# Supplementary Note: Side-Chain Substitutions in a Helical Minibinder Against Microviridae VP5

The target is VP5 from Microviridae, a family of small single-stranded DNA viruses. The binder is an 89-residue helical minibinder. All structures and binding outcomes here are computed, not measured, and should not be taken as experimental results.

Target sequence (VP5): MILNIYAIRDTKSGYMNPTFELNDAVAMRNFQYACQQTDSMLFACASDFELYQIGWYNTETGSIEDGIPHRFLCSGTDAVMAELNKKE

Starting binder sequence: SRPRRRALRILDLLFLALKNIVASTDPEDPDEKSLAEIRRVLAAMVEHFGHEEARREFARTEGESPAEALRRLARIADEVYERAARRLA

## The site and the starting interface

The target surface combines a greasy centre (Phe43, Ala44, Val80, Met81, Leu84) with polar Ser47 and Thr77 and acidic Asp78, Glu83 and Glu88. Binder helix 1 lays Ile10, Leu13, Leu14, Leu16 and Ala17 along the centre, while Arg6 hydrogen-bonds to the target backbone at Glu83 and Lys86. On binder helix 2, Glu37 hydrogen-bonds to target Thr77, Arg40 forms a salt bridge with target Asp78, and His48 packs against target Leu84.

Each trial modifies the running best, which changes only when a trial improves on it.

## Trial 1: aspartate at 37, asparagine at 40

This trial puts aspartate in place of Glu37, which packs on target Ser47 and Thr77 and hydrogen-bonds to Thr77, and asparagine in place of Arg40, which pairs with Asp78 and packs on Met81. In the prediction it comes out level with the starting design, which remains the running best. Asp37 only grazes its old partners, and Asn40 keeps Met81 but, being uncharged, loses the salt bridge. The contacts do not explain why these losses cost so little.

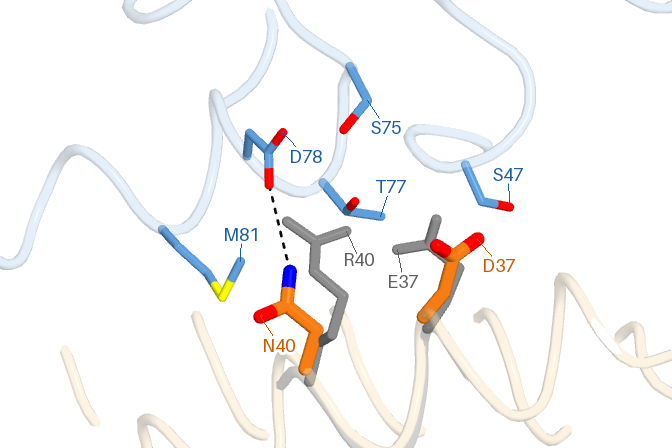
Asparagine in place of Arg40 and aspartate in place of Glu37, with target Ser47, Thr77, Asp78 and Met81; old side chains gray, new ones orange, target residues blue. Here and below, any dashes link polar atoms that lie close in one sampled model; only those that persist from model to model count as bonds in the text.

## Trial 2: asparagine at 24, tyrosine at 41, phenylalanine at 48

The substitutions are asparagine in place of Ser24, which has no steady target contact; tyrosine in place of Val41, which grazes Thr77 and Met81; and phenylalanine in place of His48, which packs on Leu84. The trio outperforms the starting design in silico, and all three are carried forward. Tyr41 now packs on target Thr77, Val80 and Met81, and Phe48 stays on Leu84. Larger aromatic surface on a greasy patch is a plausible reason, though the three effects cannot be separated.

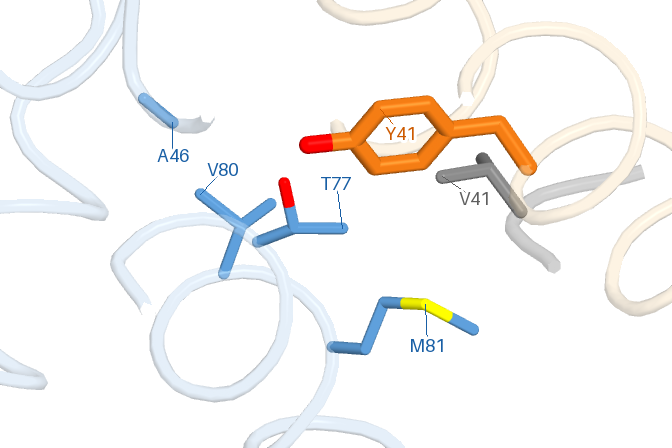
Tyrosine in place of Val41, with target Ala46, Thr77, Val80 and Met81.

## Trial 3: glutamate at 12, leucine at 17, glutamate at 71

Glutamate goes in place of Asp12 and of Arg71, neither of which touches the target, and leucine in place of Ala17, which packs on target Phe43. The trial comes out far behind in the prediction, so the running best stands. The model finds no reliable placement for this variant. Leucine is bulkier than alanine and may lack room in this version of the interface, but the blame cannot be assigned.

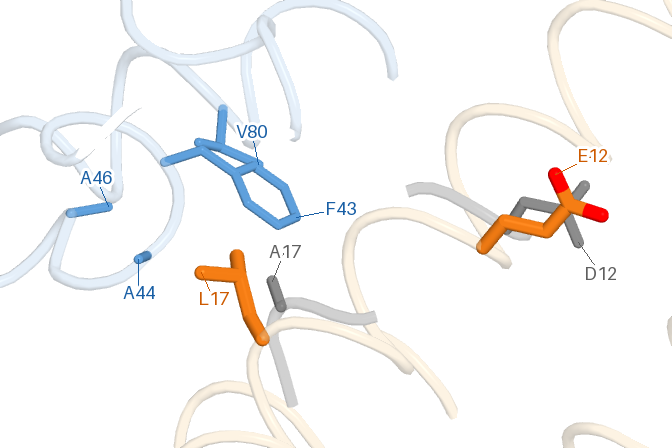
Leucine in place of Ala17 and glutamate in place of Asp12, with target Phe43, Ala44 and Val80.

## Trial 4: alanine at 3, leucine at 17, phenylalanine at 20

Here alanine stands in place of Pro3, which makes no steady contact, leucine in place of Ala17, on target Phe43, and phenylalanine in place of Asn20, which grazes Phe43 and Ala44. The variant underperforms the running best by a wide margin in silico and is dropped. Its binding pose is not predicted reliably. Two enlarged side chains near Phe43 may crowd the contact.

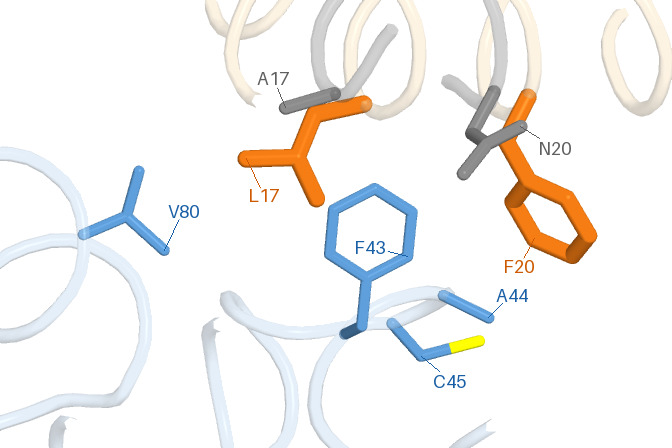
Leucine in place of Ala17 and phenylalanine in place of Asn20, with target Phe43, Ala44, Cys45 and Val80.

## Trial 5: glutamate at 2, lysine at 9, tyrosine at 13

Glutamate replaces Arg2, which has no steady contact; lysine is in place of Arg9, which forms a salt bridge with target Glu83; and tyrosine is in place of Leu13, which packs on Phe43 and Val80. In the prediction this comes out far behind, and nothing is kept. No dependable interface remains to inspect. Lysine preserves the positive charge, so the bulkier, more polar tyrosine is the likelier problem, though this is not isolated.

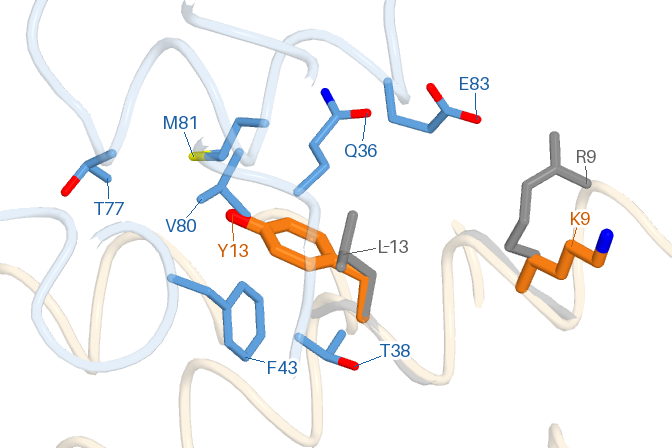
Tyrosine in place of Leu13 and lysine in place of Arg9, laid onto the earlier pose, with target Phe43, Val80 and Glu83.

## Trial 6: leucine at 17, phenylalanine at 20

This pair, leucine in place of Ala17 and phenylalanine in place of Asn20, is tested with Pro3 intact. The old residues meet target Phe43 and Ala44, Asn20 only lightly. The pair falls far short of the running best in silico and is not adopted. Again the model cannot settle the complex. Changing Pro3 is therefore not needed for the poor result; crowding by the larger pair remains a reasonable inference.

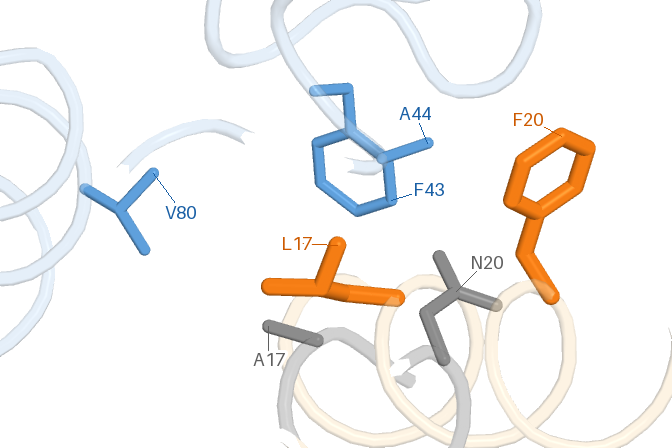
Leucine in place of Ala17 and phenylalanine in place of Asn20, with target Phe43, Ala44 and Val80.

## Trial 7: lysine at 2, methionine at 37, arginine at 41

Lysine is placed in place of Arg2, which lacks a steady contact; methionine in place of Glu37, which packs on target Ser47 and Thr77 and hydrogen-bonds to Thr77; and arginine in place of Tyr41, which packs on Thr77, Val80 and Met81. The trial comes out far behind in the prediction, leaving the running best unchanged. The predicted pose is unreliable. Methionine cannot replace glutamate's hydrogen bond, and arginine brings charge to a largely greasy patch; either could contribute.

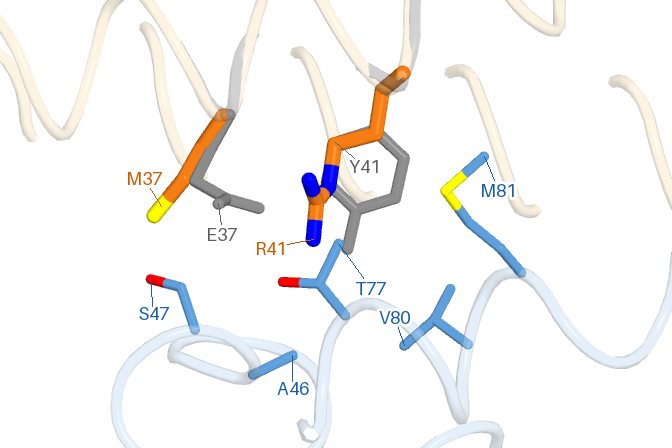
Arginine in place of Tyr41 and methionine in place of Glu37, laid onto the earlier pose, with target Ser47, Thr77, Val80 and Met81.

## Trial 8: asparagine at 2, leucine at 44

Asparagine is in place of Arg2, which makes no steady contact, and leucine in place of Ala44, which lightly touches target Met81 and Leu84. This variant greatly underperforms the running best in silico and is set aside. The model gives no trustworthy placement. Leucine's extra bulk between the helices is the simpler suspect, though Arg2 changes too.

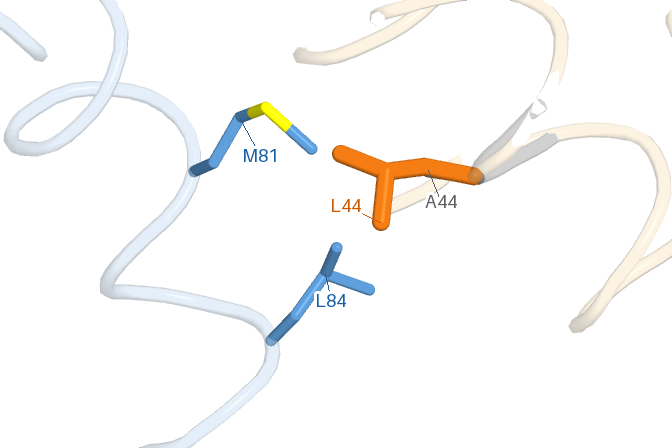
Leucine in place of Ala44, laid onto the earlier pose, with target Met81 and Leu84.

## Trial 9: alanine at 18, leucine at 45

Alanine is in place of Leu18 and leucine in place of Met45; neither old residue has a steady target contact. The pair comes out ahead in the prediction, and both substitutions join the running best. The new residues do not touch the target either, but binder Asn20 now packs on target Ala44. Any benefit is presumably indirect, and the contacts do not show how it arises.

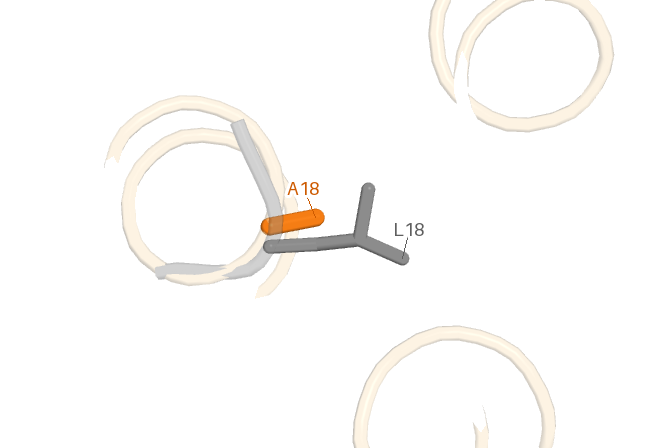
Alanine in place of Leu18, with no target residue close enough to be drawn.

## Trial 10: glutamate at 12, leucine at 17, valine at 41

Glutamate is in place of Asp12, which has no steady contact, leucine in place of Ala17, on target Phe43, and valine in place of Tyr41, on Thr77, Val80 and Met81. Together they outperform the running best in silico, and all three are carried forward. Leu17 packs on target Val80, while Val41 only grazes Thr77 and Met81. Glu37 gains a hydrogen bond to Ser47. The smaller valine may free the space that Leu17 needs, which would fit leucine's earlier failures beside Tyr41.

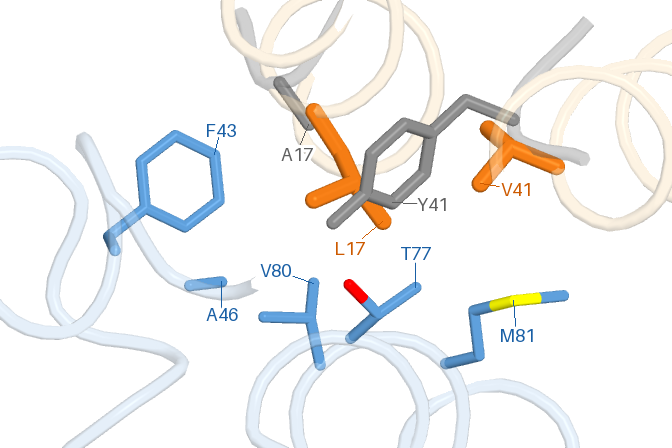
Valine in place of Tyr41 and leucine in place of Ala17, with target Phe43, Thr77, Val80 and Met81.

## Trial 11: methionine at 17, leucine at 37, phenylalanine at 40

Methionine is in place of Leu17, which packs on target Val80; leucine in place of Glu37, which hydrogen-bonds to Ser47 and Thr77; and phenylalanine in place of Arg40, which pairs with Asp78. The combination comes out far behind in the prediction and is rejected. No reliable pose emerges. Two greasy residues replace charged ones facing polar or acidic partners, a likely though unseparated cause.

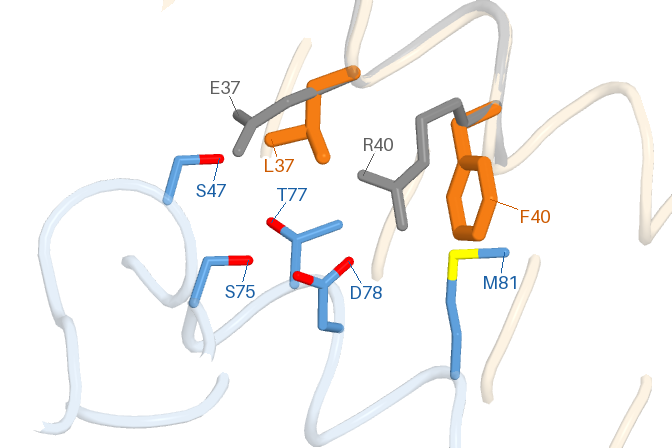
Phenylalanine in place of Arg40 and leucine in place of Glu37, laid onto the earlier pose, with target Ser47, Thr77, Asp78 and Met81.

## Trial 12: glycine at 20, serine at 24, arginine at 33

Glycine is in place of Asn20, which packs on target Ala44; serine in place of Asn24, whose side chain hydrogen-bonds to the Ala44 backbone; and arginine in place of Lys33, whose side chain hydrogen-bonds to the Ser47 backbone. The trial underperforms badly in silico, and the running best is retained. Arg33 gains a salt bridge with target Glu50, but Gly20 and Ser24 make only slight contacts. Losing side-chain reach at 20 and 24 may outweigh the new charge pair.

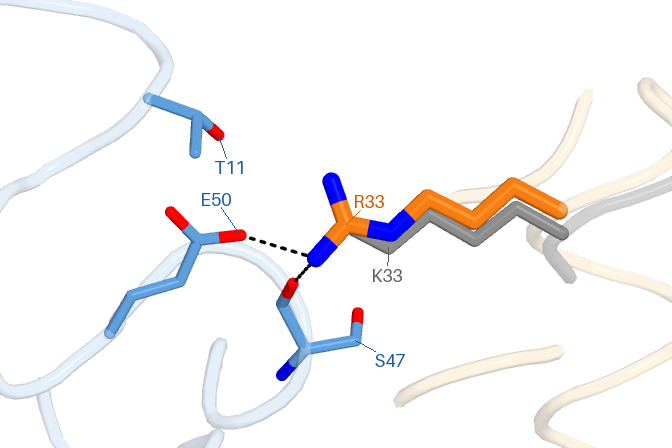
Arginine in place of Lys33, with target Thr11, Ser47 and Glu50.

## Trial 13: leucine at 20, leucine at 24, valine at 44

Leucine is in place of both Asn20, on target Ala44, and Asn24, hydrogen-bonded to the Ala44 backbone; valine is in place of Ala44 of the binder, which grazes Met81 and Leu84. The variant comes out far behind in the prediction and goes no further. Its placement is unresolved. Leucine cannot make asparagine's side-chain hydrogen bond, one plausible factor among three changes.

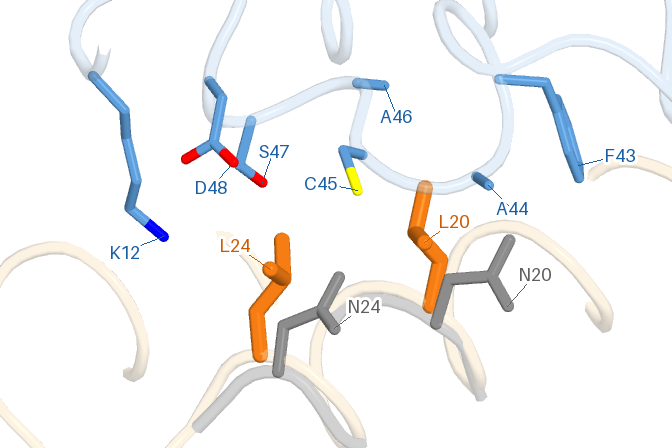
Leucine in place of Asn20 and Asn24, laid onto the earlier pose, with target Phe43, Ala44, Ser47 and Asp48.

## Trial 14: aspartate at 51

The single substitution is aspartate in place of His51, a loop residue without a steady target contact. It outperforms the running best in silico and is carried forward. Asp51 does not touch the target, yet Arg6 now hydrogen-bonds to the Leu84 backbone, Arg9 packs on Glu83 and Leu13 packs on Gln36. The gain belongs to this substitution, but the contacts do not reveal how it reaches the interface.

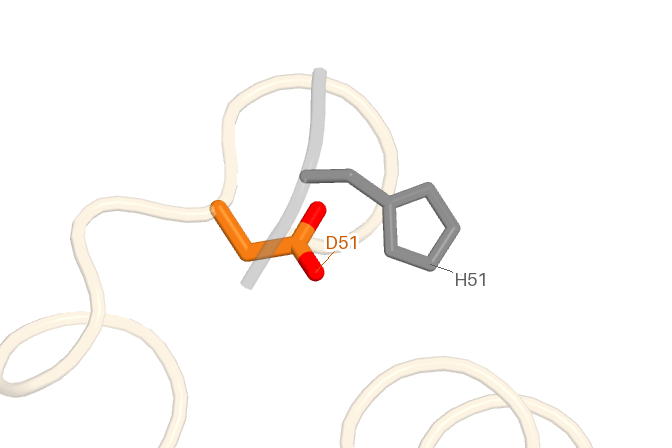
Aspartate in place of His51, with no target residue close enough to be drawn.

## Trial 15: glutamate at 75, isoleucine at 80

Glutamate is in place of Arg75 and isoleucine in place of the binder's own Val80, both on helix 4 and away from the target. The pair comes out plainly behind in the prediction, so neither is kept. Arg6 gains a salt bridge with target Glu83 but loses its hydrogen bond to the Leu84 backbone, and the contacts of Arg9 with Glu83 and Leu13 with Gln36 disappear. The cause is presumably indirect and cannot be assigned to either change.

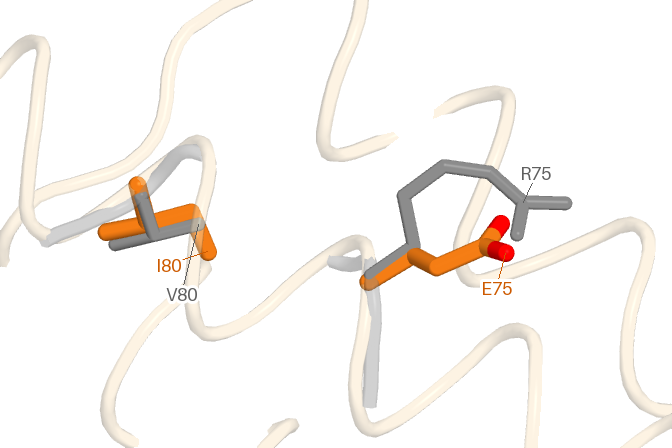
Glutamate in place of Arg75 and isoleucine in place of binder Val80, with no target residue close enough to be drawn.

## Trial 16: serine at 55

Serine is in place of Arg55, a helix 3 residue with no steady target contact. In the prediction it ties with the running best, which stays as it is. Serine makes no target contact either, consistent with a position that matters little to the interface.

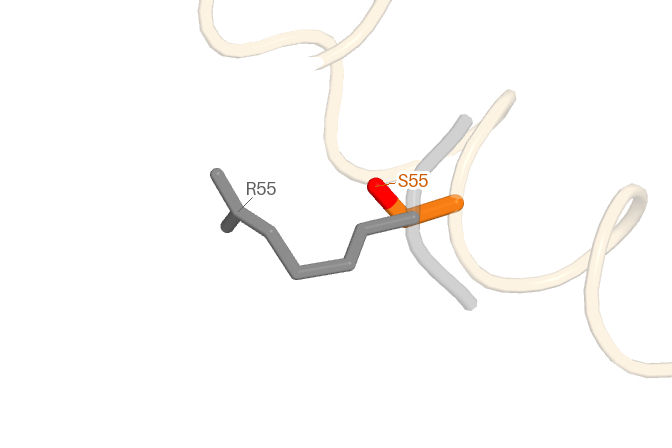
Serine in place of Arg55, with no target residue close enough to be drawn.

## Trial 17: leucine at 33, phenylalanine at 41, methionine at 44

Leucine is in place of Lys33, which grazes target Ser47; phenylalanine in place of Val41, which grazes Thr77 and Met81; and methionine in place of Ala44, which lightly meets Met81 and Leu84. The trio underperforms by a large margin in silico and is discarded. The model does not commit to a pose. Added bulk at 41 and 44 may crowd the helices, though leucine at 33 also removes a charge.

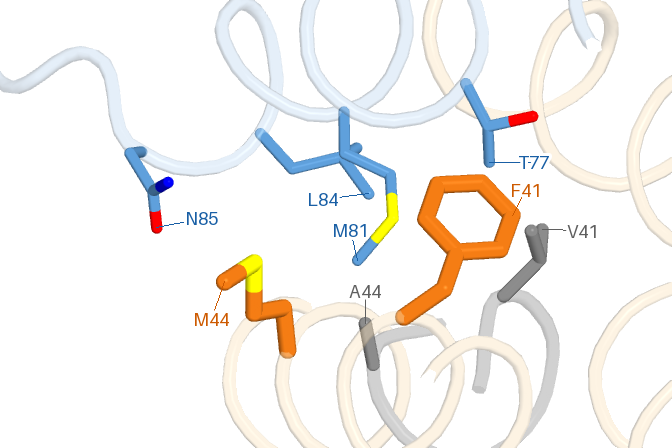
Methionine in place of Ala44 and phenylalanine in place of Val41, with target Thr77, Met81, Leu84 and Asn85.

## Trial 18: methionine at 13, glutamate at 33, aspartate at 44

Methionine is in place of Leu13, which packs on target Gln36, Val80 and Glu83; glutamate in place of Lys33, which grazes Ser47; and aspartate in place of Ala44, which lightly touches Met81 and Leu84. The variant comes out far behind in the prediction, and the running best holds. Met13 loses Val80, Glu33 has no steady contact, and Asn24 loses its backbone hydrogen bond. Asp44 does pack on Met81 and Leu84, but a charge against greasy side chains is a poor match and may contribute.

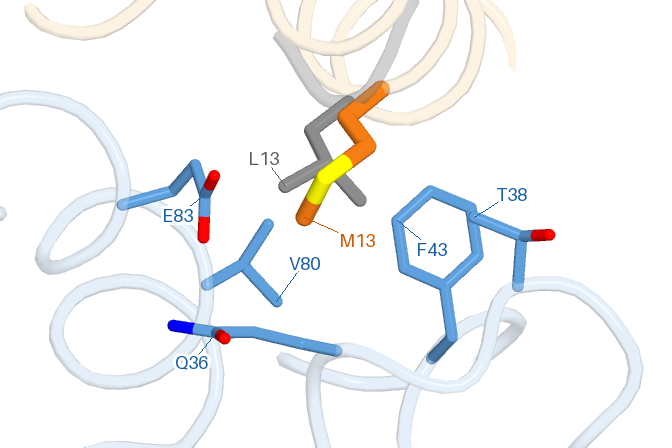
Methionine in place of Leu13, with target Gln36, Phe43, Val80 and Glu83.

## The final design

The overall best is the design carried forward from Trial 14, predicted to be far better than the start. It keeps Glu12, Leu17, Ala18, Asn24, Leu45, Phe48 and Asp51; position 41 has returned to valine.

Final binder sequence: SRPRRRALRILELLFLLAKNIVANTDPEDPDEKSLAEIRRVLAALVEFFGDEEARREFARTEGESPAEALRRLARIADEVYERAARRLA

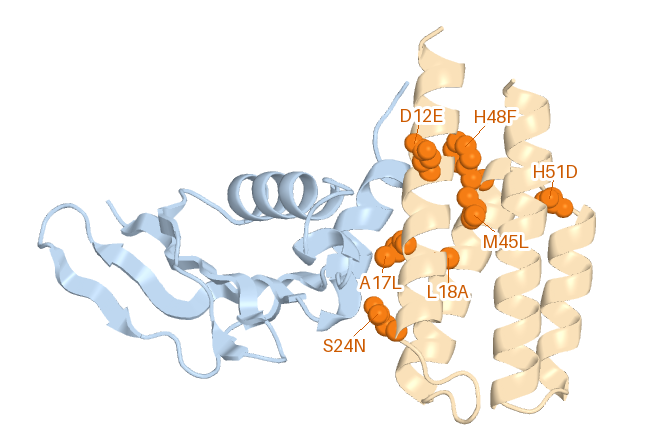
The whole final complex, with the target pale blue, the binder pale orange, and side chains that differ from the start shown as orange spheres.

## What this target wants from a binder

The predictions favor a greasy ridge on helix 1. Ile10, Leu13, Leu14, Leu16 and Leu17 cover target Phe43, Val80, Met81 and Leu84. Tyrosine and methionine at 13 both appear in much weaker variants, always with other changes. Leucine at 17 succeeds only alongside valine at 41, so these positions are best chosen together. Phe48 suits Leu84, though its own contribution was never isolated.

Around that ridge, polar and charged groups need matching partners. Arg6 and Arg9 suit the target's acidic end, and Asn24 reaches the Ala44 backbone. Glu37 serves Ser47 and Thr77, and Arg40 pairs with Asp78. Shorter polar replacements at 37 and 40 are tolerated together, whereas the variants with greasy ones fare far worse.

The predictions advise against enlarging or charging Ala44: leucine, valine, methionine and aspartate all occur in far weaker variants, though never alone. Asn20 likewise has no successful replacement, with the same doubt. Finally, residues away from the target still deserve attention, since aspartate at 51 helps by itself without touching VP5.